Binder mutations against a lipoyl-binding domain

The target is a lipoyl-binding domain-containing protein from an Actinomycetes bacterium.

Target sequence: MIEVFVPEMENEGQDVYIVDWFKEVGDSISEGDPLLEVMTDKANIEIPSPVTGTLTARNFEIDDRVTPGAALAAIEPA

Starting binder: SLSAEIQQGEVDADGNQHYFVIAREDGVTRRFNAVYDPRESRLTLTPLDGPVDQETKMAIKLKVLRFRRAVLRAQ

Predicted starting complex, target first:
Amino acid sequence: MIEVFVPEMENEGQDVYIVDWFKEVGDSISEGDPLLEVMTDKANIEIPSPVTGTLTARNFEIDDRVTPGAALAAIEPA
Amino acid sequence: SLSAEIQQGEVDADGNQHYFVIAREDGVTRRFNAVYDPRESRLTLTPLDGPVDQETKMAIKLKVLRFRRAVLRAQ
């Protein structure tokens, strides 16, 4: 299981919100494919999957404020 | 309790996409201009009916970003 996080430079002391998900739990995803979009005070960031596999969990819903340090998603590698 | 109507405006000379937003919460209507800079991936929201708190500002920005994504997906 591989966990996906907000990039550290965008996570420094800022609120982060879920804008949208581009995959659903159970979907196959390739490394580098867009997984979700988040919003920070500075910018909106598209977060890619770090691995090829299956999306097994989405830990936040659209519009949620992300808990600092929390994983956004889990992927079971192929 | 917060709802928003979003109208897509023009793309300006700098390539920024403009939006007009009418938000309603608890019987109060507020208007906003929003400008999306695609080079910086940044949405700037300007309240037209006085200042709003950070929580409301972020909620409106989220709605505009989702609207934008929906329009792009439809094209």

All structures and binding outcomes here are computed predictions, not measurements.

1. Problem: Binder Arg42 hydrogen-bonds to the backbone of target Lys42, and binder Leu65 packs against target Val19, Met39 and Asn44. How does a variant with Arg42Gln and Leu65Arg compare with the starting design, our first incumbent?

Solution: Predicted binding is far weaker, with no reliable complex. Putting a charge against Val19 and Met39 may be costly, but this pair alone cannot separate the mutations.

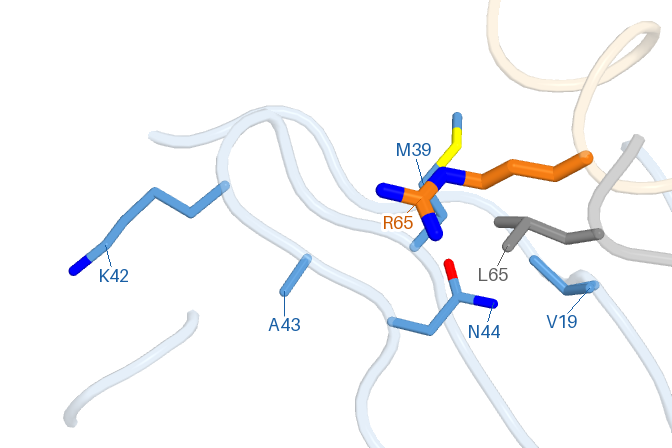
Leu65Arg near target Val19, Met39 and Asn44, with the old side chain gray, the new one orange and target residues blue. Only one of the repeated predictions is pictured each time, with dashes for its possible hydrogen bonds; the text follows the consensus of the predictions, so the two can differ.

2. Problem: Binder Arg66 rests against target Val19 and Ile62. What does Arg66Leu do?

Solution: The variant ranks worse. Leucine touches target Val19 and Asp63, and binder Arg69 gains a salt bridge to target Asp20, but binder Arg42, Lys61 and Leu62 each lose a contact. Arginine probably suits this acidic neighborhood better.

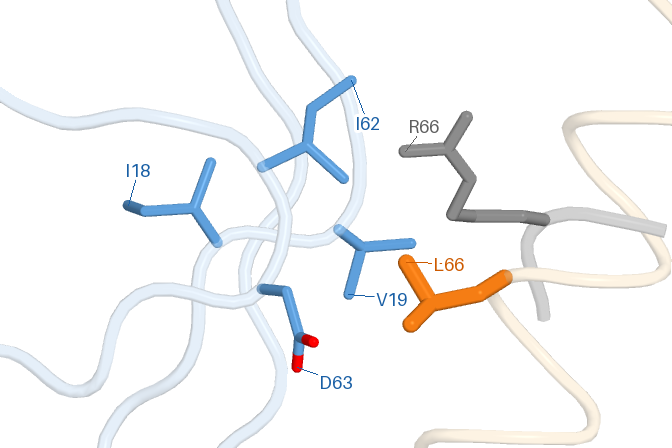
Arg66Leu near target Val19, Ile62 and Asp63.

3. Problem: Binder Met58 and Leu62 both pack on target Tyr17 and Met39, and Leu62 also meets Val19. What follows from Met58Val with Leu62Trp?

Solution: The predicted loss is large, and the binder has no dependable placement. Tryptophan may crowd the patch, or valine may fall short of it; neither is tested alone.

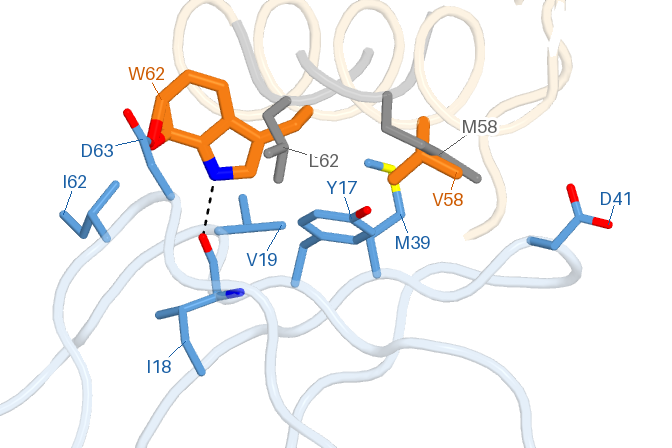
Met58Val and Leu62Trp near target Tyr17, Val19 and Met39.

4. Problem: Binder Ser41, on a strand, shares a backbone hydrogen bond with target Asn44, while binder Gln54 grazes target Asp41. How do Ser41Ile and Gln54Asn fare together?

Solution: The variant is a much poorer predicted binder, without a credible bound arrangement. Bulky isoleucine could obstruct the backbone pairing, though Gln54Asn may contribute.

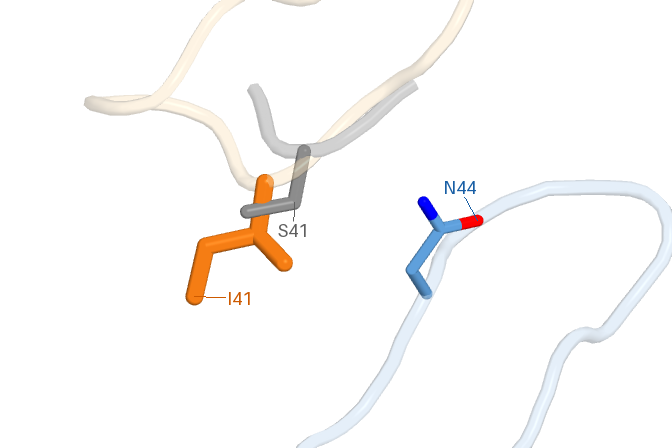
Ser41Ile beside target Asn44.

5. Problem: Binder Glu25 has no consistent contact with the target. Does Glu25Val matter?

Solution: Predicted binding is about the same. Valine makes no lasting contact either, as expected for a strand position away from the interface.

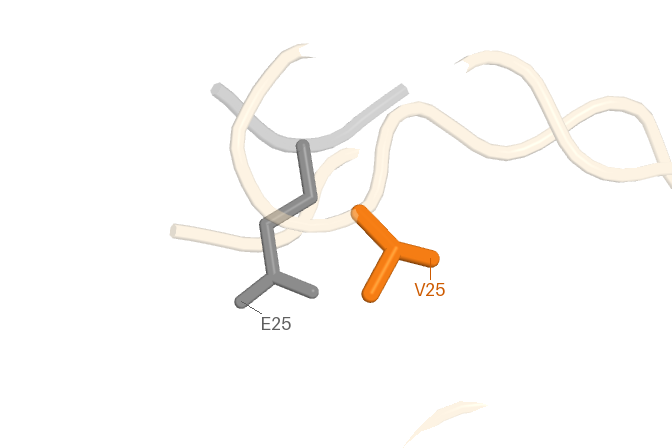
Glu25Val, with no target residue close enough to draw.

6. Problem: What happens when Arg42Thr replaces the binder arginine that hydrogen-bonds to target Lys42's backbone?

Solution: The ranking hardly moves. Threonine packs on target Ala43 instead, suggesting that the hydrogen bond is replaceable. The starting design remains the incumbent.

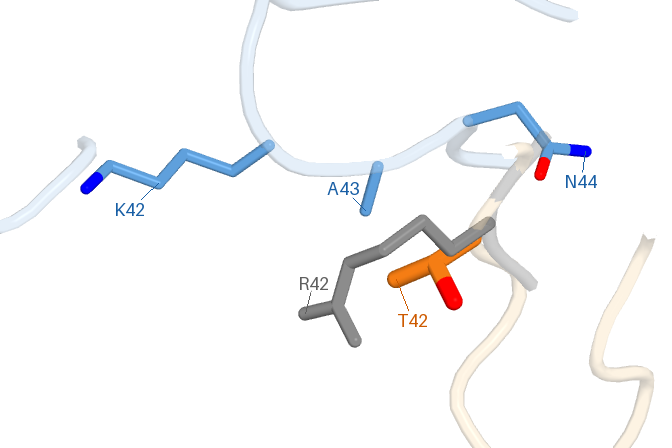
Arg42Thr near target Lys42, Ala43 and Asn44.

7. Problem: What does Arg42Gln do by itself at that same contact with target Lys42?

Solution: Predicted binding is essentially unchanged, although glutamine only brushes target Lys42 and Asn44. This points to Leu65Arg as the likely cause of the first variant's loss.

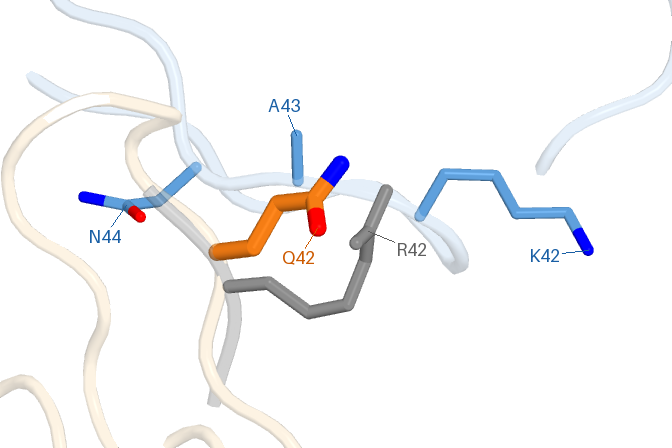
Arg42Gln near target Lys42 and Asn44.

8. Problem: Binder Gln8 makes no regular target contact, and binder Met58 lies on target Tyr17 and Met39. What comes of Gln8Leu with Met58Arg?

Solution: The pair brings a predicted gain and becomes the incumbent, so both mutations carry forward. Arg58 packs on target Tyr17 and hydrogen-bonds to it, while Leu8 stays off the target. The new bond may help, but neither mutation can be credited individually.

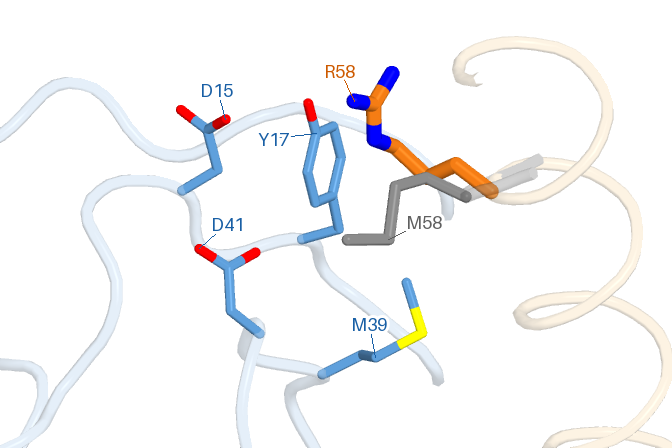
Met58Arg near target Asp15, Tyr17, Met39 and Asp41.

9. Problem: In the incumbent, binder Leu62 contacts target Tyr17, Val19, Met39 and Asp63. How does Leu62Asn compare?

Solution: It ranks far worse, and no convincing complex forms. A small polar amide is probably a poor cover for this largely hydrophobic patch.

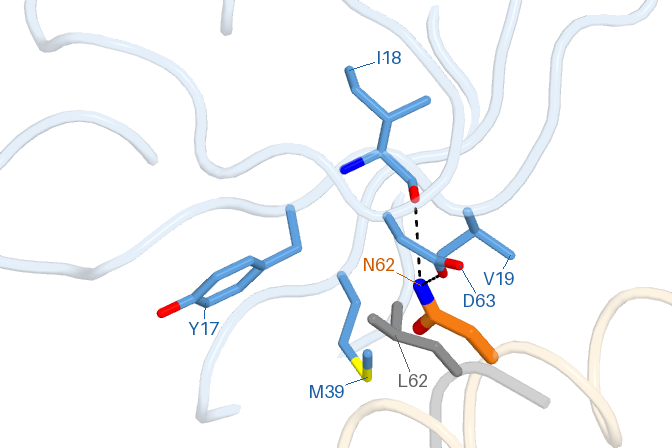
Leu62Asn near target Tyr17, Val19, Met39 and Asp63.

10. Problem: Binder Gln54 now has no persistent target contact. What is the effect of Gln54Arg?

Solution: The mutation is predicted to diminish binding. Arg54 finds no steady partner, and binder Arg73 loses its salt bridge to target Asp20. The local contacts do not explain this result.

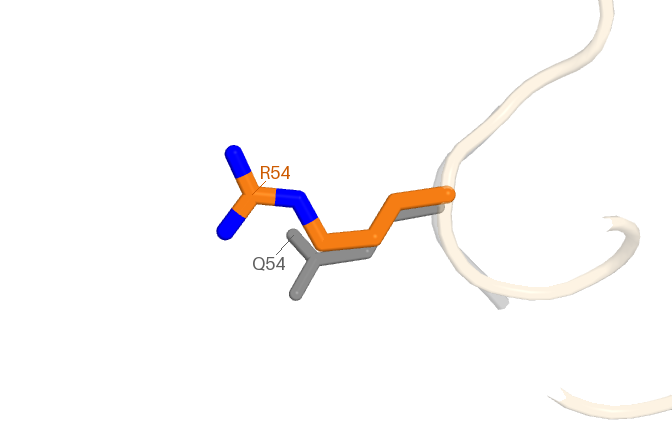
Gln54Arg, with no target residue within drawing range.

11. Problem: Binder Arg66 now packs on target Val19 and Ile62, hydrogen-bonds to Val19's backbone and forms a salt bridge with Asp63. What does Arg66Leu do in this setting?

Solution: Predicted binding is much weaker. Leucine touches target Val19 and Asp63 but can make neither polar bond, which may explain the steeper loss this time. Binder Arg69 gains packing on target Asp20, while binder Tyr36, Arg42 and Lys61 lose contacts.

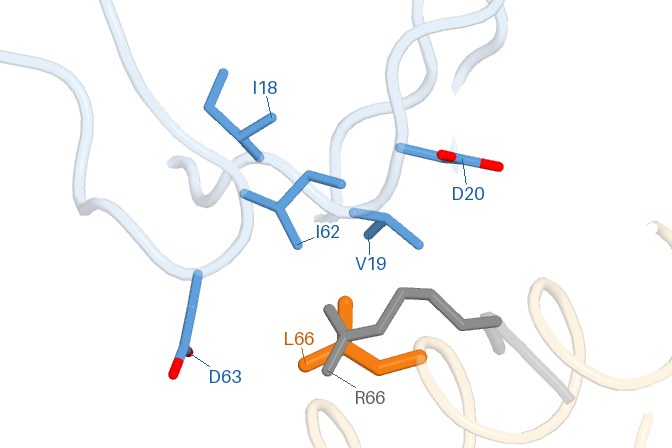
Arg66Leu near target Val19, Asp20, Ile62 and Asp63.

12. Problem: Binder Lys61 packs against target Met39. How does Lys61Arg, which keeps the charge, perform?

Solution: It is a far poorer predicted binder. Arginine still meets Met39 and adds a hydrogen bond to target Thr40's backbone, but binder Leu62 loses touch with target Val19 and Asp63. The larger head group may shift the helix, trading central packing for a peripheral bond.

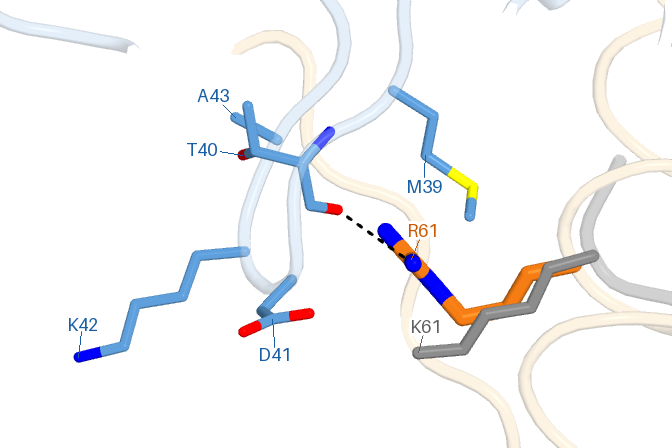
Lys61Arg near target Met39 and Thr40.

13. Problem: What does Leu62Glu do where the binder's leucine meets target Tyr17, Val19, Met39 and Asp63?

Solution: There is a large predicted loss, with the binder's position left uncertain. Glutamate would likely bury a charge on hydrophobic residues and repel Asp63.

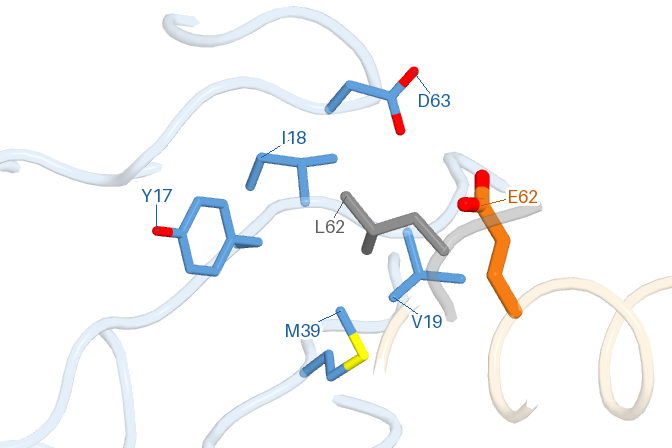
Leu62Glu near target Tyr17, Val19, Met39 and Asp63.

14. Problem: Binder Tyr36 packs on and hydrogen-bonds to target Asn44. Binder Arg69 rests on target Phe22 and forms salt bridges with Glu37 and Glu46. What results from Tyr36His with Arg69Tyr?

Solution: The variant ranks much worse and yields no trustworthy complex. Removing the charge that serves two glutamates is a plausible cause, though His36 may share responsibility.

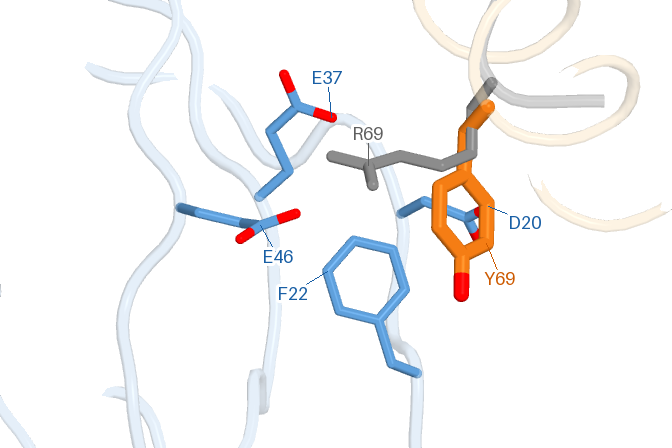
Arg69Tyr near target Phe22, Glu37 and Glu46.

15. Problem: Binder Arg58 lies against target Tyr17 and hydrogen-bonds to it. What does Arg58Ile do?

Solution: It is predicted to boost binding greatly, and this variant becomes the incumbent. Isoleucine packs on both target Tyr17 and Met39, although the hydrogen bond is gone, as is binder Arg73's salt bridge to target Asp20. The original methionine touched the same pair, so the advantage may lie in isoleucine's compact, less flexible shape.

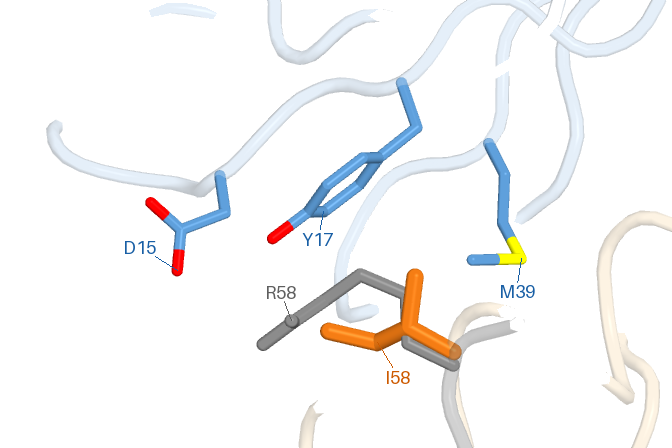
Arg58Ile near target Tyr17 and Met39.

16. Problem: Binder Thr46 sits on a strand without sustained target contact. Does Thr46Ile change anything?

Solution: The variant ranks about level with the incumbent and is not kept. Isoleucine also stays clear of the target, so its extra hydrophobic surface probably goes unused.

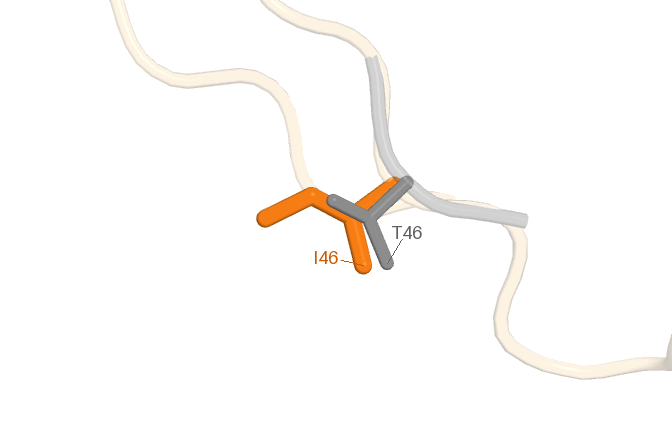
Thr46Ile, with no target residue near enough to show.

17. Problem: Binder Tyr36 now only skims target Asn44. How does Tyr36Phe fare?

Solution: Predicted binding holds about steady, and the incumbent stays. Phenylalanine skims Asn44 too, and binder Ser41 gains a hydrogen bond to that residue's backbone. The tyrosine hydroxyl appears dispensable here.

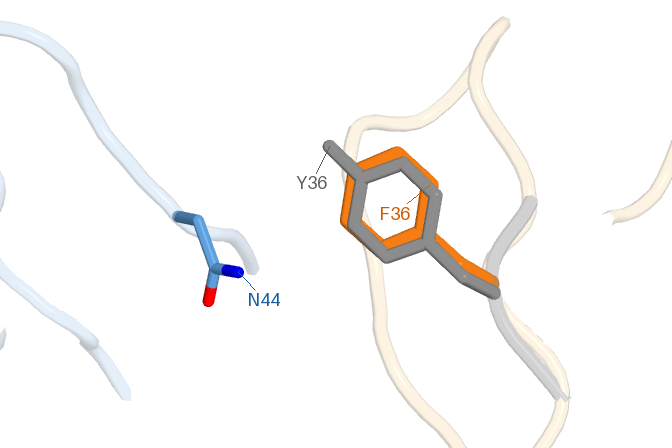
Tyr36Phe beside target Asn44.

The best design is variant 15, which differs from the start by Gln8Leu and Met58Ile. Its predicted binding is far stronger, and its interface is modelled with confidence.

Final binder: SLSAEIQLGEVDADGNQHYFVIAREDGVTRRFNAVYDPRESRLTLTPLDGPVDQETKIAIKLKVLRFRRAVLRAQ

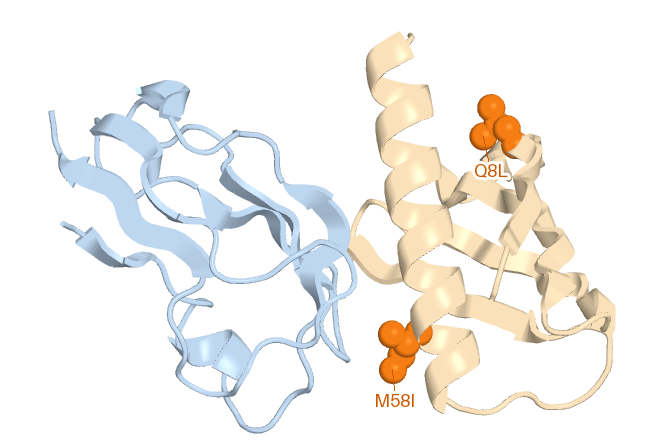
The final complex, with the target pale blue, the binder pale orange and side chains that differ from the start as orange spheres.

The predictions favor a binder helix that covers target Tyr17, Val19 and Met39 with medium-sized hydrophobic side chains: isoleucine at 58 and leucine at 62 and 65. Beside them, lysine is preferred to arginine at 61. Binder Arg66 supplies a positive charge for target Asp63 and a hydrogen bond to Val19's backbone. Binder Arg69 pairs with target Glu37 and Glu46, though its importance is inferred from contacts and a double mutation.

On the adjoining binder strand, Ser41 maintains backbone pairing with target Asn44, while position 42 accepts arginine, threonine or glutamine. The predictions argue against polar or acidic residues at binder position 62, leucine at 66 and arginine at 54. Less directly, they warn against charge at 65, extra bulk at 41 or 62, and removing the charge at 69.